Reading mutations in a minibinder against sigma-24

Target, RNA polymerase subunit sigma-24 from Bacteroidota: MTTPLITDGVLIKRYIDGNNAAFETLLKRHRSRILSSIYLLVGDRYVAEDIFQETFIKVIHSIQKGKYNHEDKFLPWVLRIARNMSIDTIRARKRMPVVVDTEGRDVFDSLGITVESQEEYRVAKDDIDILRQWIWELPEDQREVLILRQYADLSFKEIAALTETNINTCIGRMHYAILNLRKKMQKSVAKVK

Starting binder, 88 residues: MSSEKKSLALTIIILLVVNNPALSKAIQRILDDDDDDDDDDKIDRILRILSRRQLRRLARFLGIDDDDIDDDASREELIRRIRRYLRR

Folding the sequences together gives this model.
């Protein structure tokens, strides 16, 4: 987490005291990481946006009922809610999401990759679609650790707590996620794209 | 009580529009209007710039008449139900 001028805890307290602008600040601070993580989990932008909104409705209600634990970090707590909803949604649908168009650029921006020109955009779009597909081809448990570590910037300790697994399992899953992605990349380079 | 409901409604509205910068700015402009110090009027103005889909989601998230809200409810009916809820 960067060093913001006002902490999440202070923003939450201000929101409880009636300051709606504090909630807006809190929401905008975390929306990219949370929305990107949901999108990578469910693979459908519209489903991801619905889950994002439902997640924050639960967050709002929990804060208002005094059930937010100030000793816990806000982002991991919200991501736990979002992950549970994403899993429930995937199980209800039981289908592989179709990788779709330019909406993936926002996800790629979360990785710190940018596109400078129209020609670079078209090439970068093909690469983004391929990476997204490779991530979707990962075993679910490896994909989840990769997303939470790389896109949500959670520590392995936080991931272990969130997924209710031990930390060594999470580290192992990340290791094999990276290995699987490297194998796919090496095959792609050999074919000369 | 009514103040708590209005605060919750505004929070949900902020959430519904967070990914639409133009609409977020329009709502903020309404909220920052010093010439209008009537919260009921500000909320009414905000409701009238929301889409039918956004109004339906707002009503659902507020817990308004889940049994009676369906895809066929008009924008005006949704606005009337939300206004009634916020003023009670």
């Amino acid at each position: 987490m960067t060093t913001p001028l006002i902490t999440d805890g202070v923003l939450i307290k201000r929101y409880i005291d009636g300051n709606n602008a504090a909630f807006e600040t809190l929401l905008k601070r975390h929306r990219s990481r949370i929305l990107s993580s949901i999108y990578l989990l469910v693979g459908d932008r519209y489903v991801a946006e619905d889950i994002f909104q439902e997640t924050f409705i639960k967050v709002i209600h929990s804060i208002q009922k005094g059930k937010y634990n100030h000793e816990d970090k806000f982002l991991p707590w919200v991501l736990r809610i979002a992950r549970n909803m994403s899993i429930d949604t995937i199980r209800a649908r039981k289908r592989m999401p179709v990788v779709v168009d330019t909406e993936g650029r926002d996800v790629f921006d979360s990785l710190g990759i940018t596109v400078e020109s129209q020609e670079e955009y078209r090439v970068a779009k093909d690469d983004i679609d391929i990476l997204r597909q490779w991530i979707w081809e990962l075993p679910e448990d490896q994909r989840e650790v990769l997303i939470l570590r790389q896109y949500a910037d959670l520590s392995f300790k936080e991931i272990a707590a969130l997924t209710e697994t031990n930390i060594n399992t999470c580290i192992g899953r990340m290791h094999y996620a990276i290995l699987n992605l490297r194998k796919k990349m090496q095959k792609s380079v050999a074919k000369v794209k | 009580m009514s103040s708590e409901k209005k605060s919750l409604a505004l929070t949900i509205i902020i959430l519904l529009v967070v990914n639409n910068p133009a609409l977020s700015k329009a709502i903020q402009r309404i909220l920052d209007d010093d010439d209008d110090d009537d919260d009921d009027d500000k909320i009414d103005r905000i409701l009238r710039i929301l889409s039918r889909r956004q109004l339906r989601r707002l009503a659902r998230f507020l817990g308004i008449d889940d049994d009676d809200i369906d895809d066929d409810a008009s924008r005006e009916e949704l606005i009337r139900r939300i206004r009634r809820y916020l003023r009670r």

The site is helical. Target Y15, F23, L27, F52, F56, I57 and I60 offer a largely hydrophobic surface to the binder's first helix, while acidic target D50 and E54 face its fourth. All structures and effects here come from computational prediction, not measurement. Each mutant is compared with the parent sequence, the best binder up to that point.

1. How does L to E at position 10 affect recognition of the target? Prediction: recognition suffers badly. Binder L10, in the first helix, packs against target N20, but the mutant has no reliable pose. A charged carboxylate may be a poor substitute for that nonpolar cover.

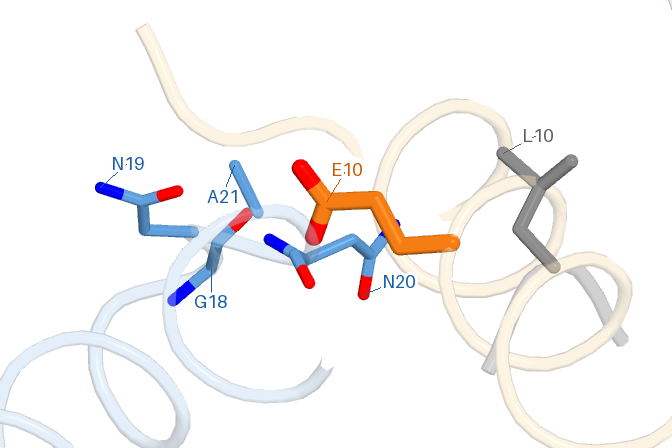
L to E at position 10, overlaid on the parent's pose near target N20 and A21, with the old side chain gray, the new one orange and target residues blue. Dashes in these pictures mark polar contacts in a single prediction; the text goes by what most predictions agree on, which may be fewer bonds.

2. Would L to M at position 15 hurt binding? Prediction: yes, severely. Binder L15 sits at the heart of the site, against target L27, F52, Q53, F56 and I57. Methionine is also hydrophobic, yet no convincing complex emerges, perhaps because its longer, flexible chain fits less snugly.

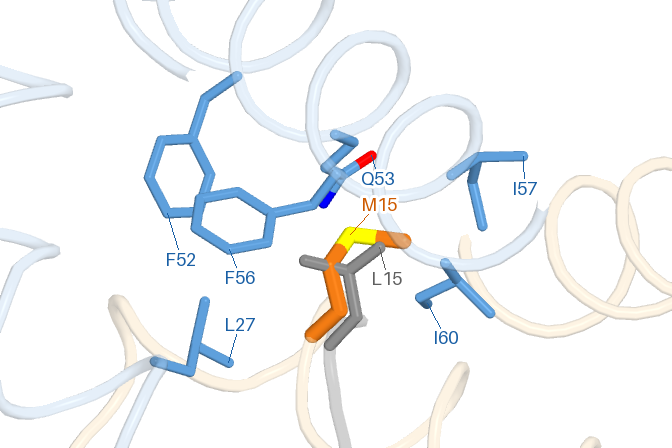
L to M at position 15, among target L27, F52, F56 and I57.

3. Does the mutant with L to S at position 16 outperform the parent sequence? Prediction: no, it falls far behind. The binder's placement becomes uncertain. Its L16 only grazes target Q53, so the contacts do not explain a loss this large.

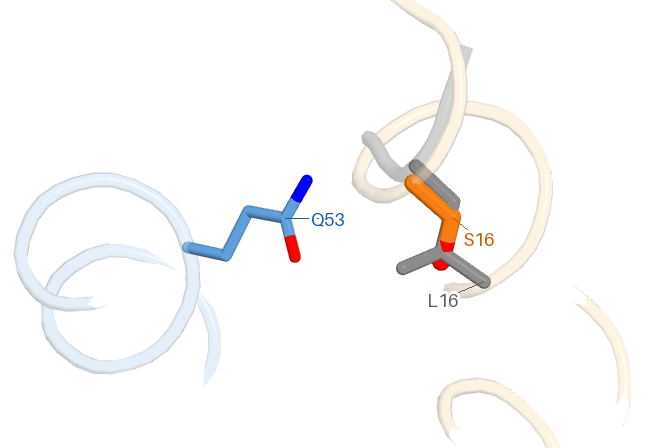
L to S at position 16, overlaid on the parent's pose beside target Q53.

4. Is R to Y at position 57 harmful or helpful to the complex? Prediction: very harmful. Binder R57, in the fourth helix, forms a salt bridge with target D50 and a hydrogen bond with target Q53. Neutral tyrosine cannot keep that bridge, which may be why no dependable pose remains.

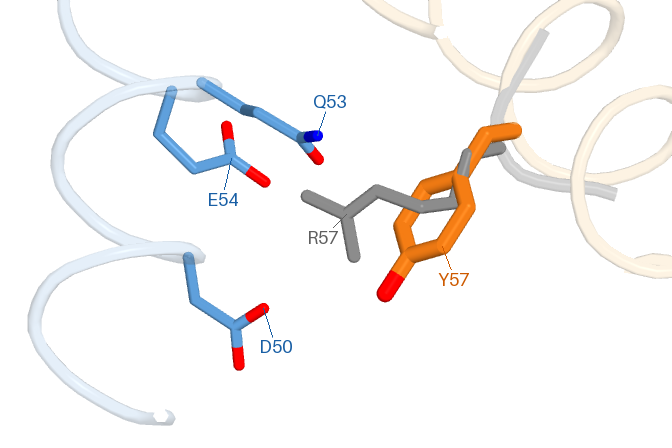
R to Y at position 57, near target D50, Q53 and E54.

5. What happens to recognition with S to Y at position 7, T to H at 11, I to W at 14 and R to A at 57? Prediction: it drops sharply. Binder S7, T11 and I14 all meet target N20, and the latter two also pack on target F23. Larger rings could crowd this patch while alanine removes the bridge to target D50. The pose is unresolved, and no single mutation can be blamed.

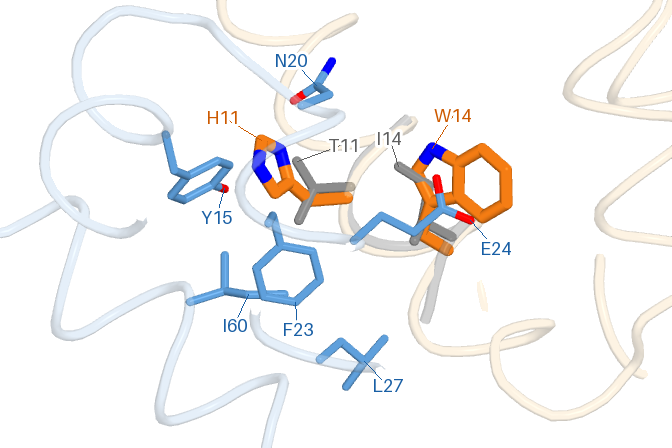
T to H at position 11 and I to W at 14, overlaid on the parent's pose near target Y15, N20 and F23.

6. Would L to N at position 10 weaken the binder's hold? Prediction: yes, greatly. Leucine's packing on target N20 gives way to an uncertain pose. Asparagine is neutral, so charge alone seems not to be the trouble with glutamate; both sacrifice nonpolar surface.

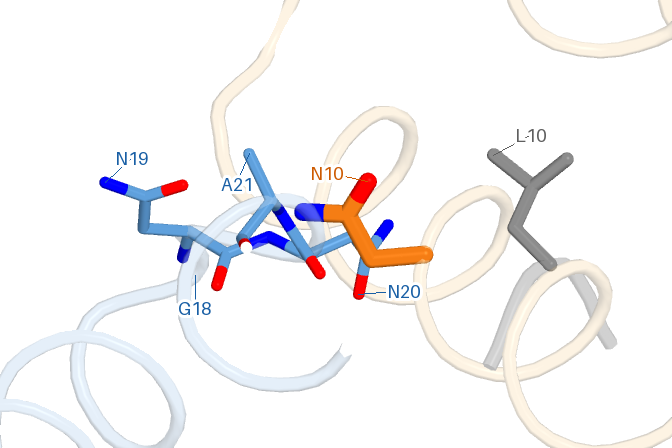
L to N at position 10, overlaid on the parent's pose near target N20 and A21.

7. Does L to Y at position 16 beat the parent sequence? Prediction: no, it does much worse. Like small serine, bulky tyrosine yields no trustworthy pose. The slight contact with target Q53 explains neither result, though leucine might support the binder's own fold.

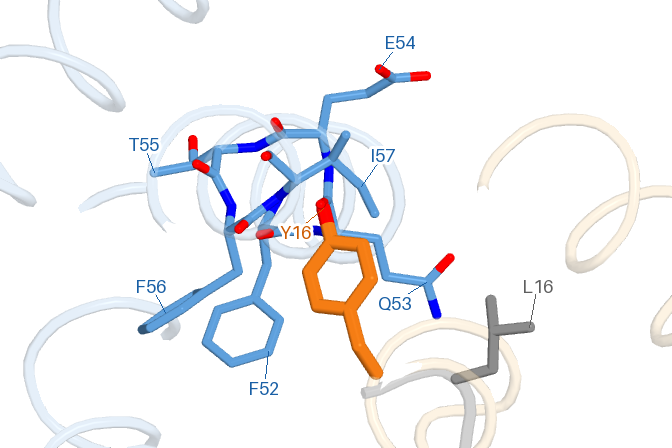
L to Y at position 16, overlaid on the parent's pose near target Q53 and I57.

8. Does T to F at position 11 harm or help the complex? Prediction: it does considerable harm. Binder T11 packs against target Y15, F23 and I60, and hydrogen bonds to target Y15 and N20. The mutant finds no clear position, plausibly because a phenyl ring is too large for this recess.

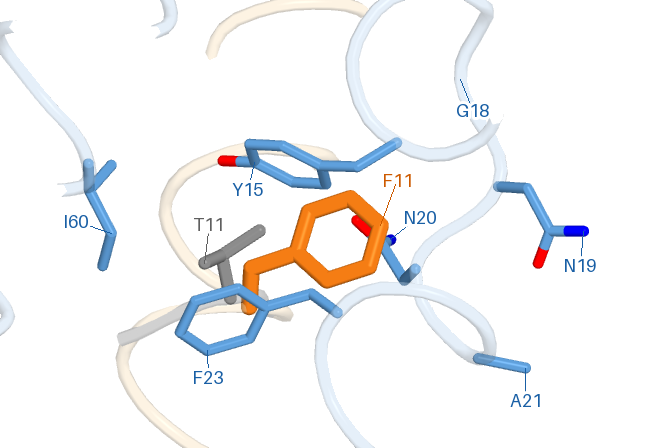
T to F at position 11, overlaid on the parent's pose among target Y15, N20, F23 and I60.

9. How is recognition affected by L to I at position 16, V to S at 18, R to Y at 60 and F to W at 61? Prediction: it becomes much poorer. In the parent, V18 packs on target L27, K28 and F52, R60 pairs with target E54, and F61 rests on target E54 and I57. Lost packing, lost charge, added bulk or the change at 16 could each account for the indeterminate pose.

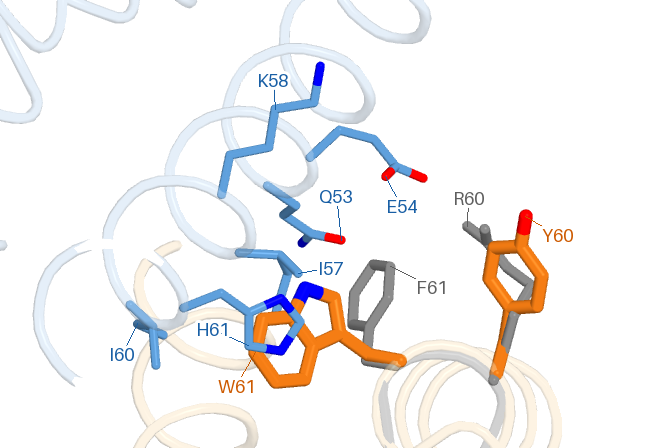
R to Y at position 60 and F to W at 61, overlaid on the parent's pose near target E54, I57 and H61.

10. Would R to A at position 53 hurt binding? Prediction: yes, though less than the preceding mutants. Binder R53 makes a second salt bridge to target D50, which alanine cannot supply. The pose is again unreliable, suggesting that this charge helps anchor the fourth helix.

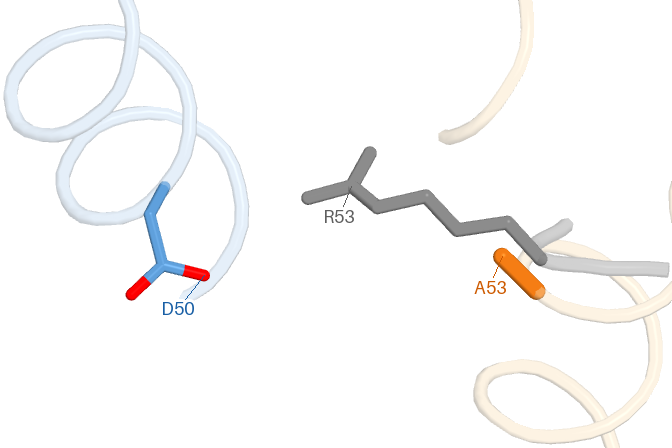
R to A at position 53, beside target D50.

11. Does the mutant with T to Y at position 11 outperform its parent? Prediction: no, it trails by a wide margin. Tyrosine has a hydroxyl, as threonine does, but gives no credible pose against target Y15, N20 and F23. Together with phenylalanine, this points to size as the likely obstacle.

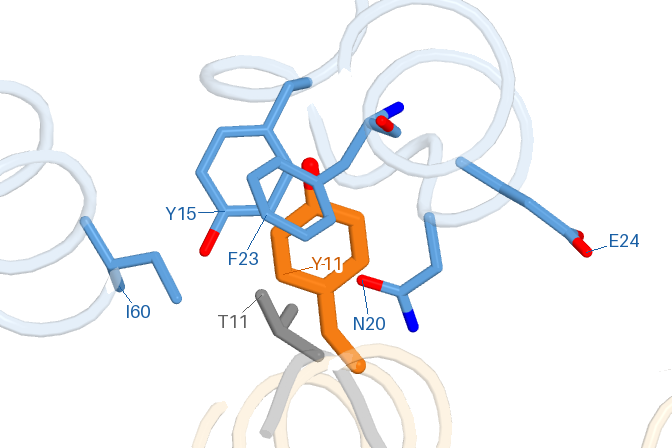
T to Y at position 11, overlaid on the parent's pose among target Y15, N20, F23 and I60.

12. Is V to I at position 18 harmful or helpful? Prediction: neither; it is roughly neutral. Isoleucine keeps valine's packing on target L27 and K28 but loses target F52, and binder I14 slips off target F23. The extra carbon seems tolerated without benefit, so the parent sequence keeps valine.

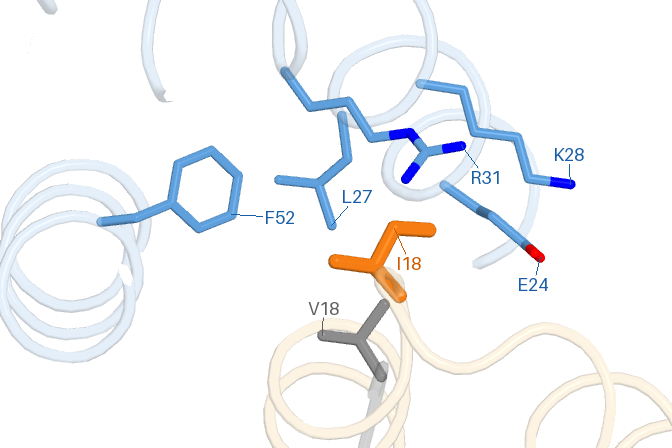
V to I at position 18, near target L27, K28 and F52.

13. What do L to F at position 8, L to A at 10, T to N at 11 and V to A at 18 do to recognition? Prediction: it deteriorates markedly. Binder L8 only brushes target I60 and Q64, whereas the other three residues pack against the site. The alanines trim nonpolar surface and asparagine adds polarity, but with no firm pose their effects cannot be separated.

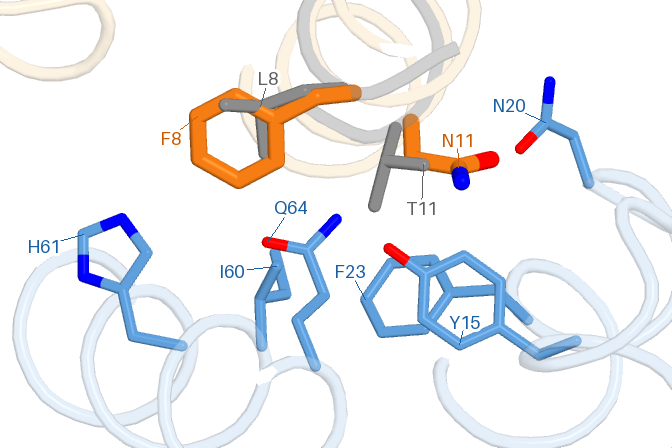
L to F at position 8 and T to N at 11, overlaid on the parent's pose near target Y15, F23, I60 and H61.

14. Would L to F at position 15, R to G at 53, R to L at 57 and F to L at 61 hurt binding? Prediction: yes, heavily. The binder loses both arginines that pair with target D50, and both hydrophobic residues changed here normally touch target I57. No stable placement is found, and phenylalanine's own effect remains unknown.

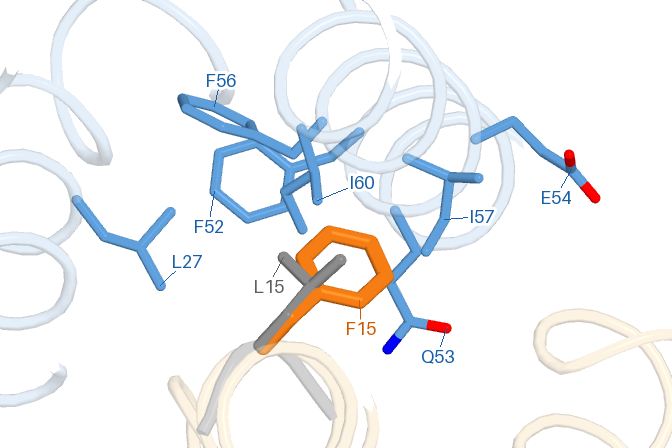
L to F at position 15, overlaid on the parent's pose among target L27, F52, F56 and I57.

15. Does the mutant with L to I at position 15 outperform the parent sequence? Prediction: yes, by a wide margin. Isoleucine keeps target Q53 and F56, trading target L27, F52 and I57 for F23 and I60. Binder L16 now packs on target Q53, while binder T11 loses its hydrogen bond to target Y15 and binder I14 leaves target F23. Branching next to the backbone may fit this hollow better than leucine or methionine does. This mutant becomes the parent sequence.

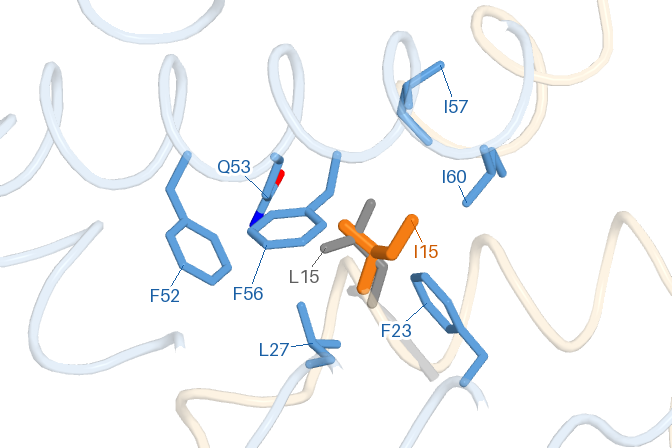
L to I at position 15, among target F23, Q53, F56 and I60.

16. Are L to I at position 10, T to P at 11, Q to R at 28 and R to Q at 88 together harmful or helpful? Prediction: helpful. Binder I10 packs on target N20, which leucine had come to touch only lightly. Compact P11 keeps threonine's packing on target Y15, F23 and I60 without its hydrogen bond to N20. In the second helix, R28 turns a glancing contact with target E24 into a salt bridge and packs on target A21. Position 88 has no lasting contact either way. Elsewhere, binder L8 gains target H61 and I14 gains target N20 and F23, while S7 loses its bond to target N20 and L16 its packing on target Q53. No mutation can be credited alone, and all four are kept.

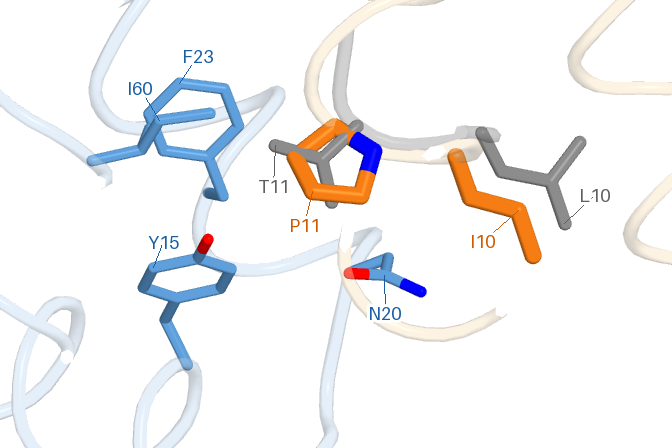
L to I at position 10 and T to P at 11, near target Y15, N20, F23 and I60.

The best design is mutant 16, which also carries I15. It has a confidently modelled interface and is predicted to bind far better than the starting binder.

Final sequence: MSSEKKSLAIPIIIILVVNNPALSKAIRRILDDDDDDDDDDKIDRILRILSRRQLRRLARFLGIDDDDIDDDASREELIRRIRRYLRQ

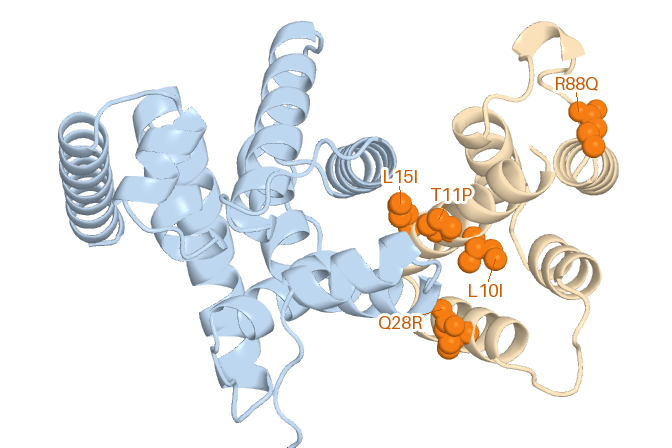
The final complex, with the target pale blue, the binder pale orange and side chains that differ from the start as orange spheres.

For this target, the predictions favor a closely fitted hydrophobic first helix. The clearest preference is isoleucine at binder position 15, against target F23, F56 and I60. Around it, they favor a compact residue at 11, leucine or isoleucine at 10, and valine or isoleucine at 18, with leucine retained at 16. Binder L8, I12, I14 and F61 complete the packing, while binder N19 hydrogen bonds to target R31 and S24 to target E24 and K28.

The predictions also favor arginines facing the acidic residues: binder R53 and R57 at target D50 and, on evidence only from combined mutations, R60 at target E54 and R28 at target E24. They disfavor polar residues at 10, aromatic rings at 11, methionine at 15, serine or tyrosine at 16, and loss of the positive charge at 53 or 57.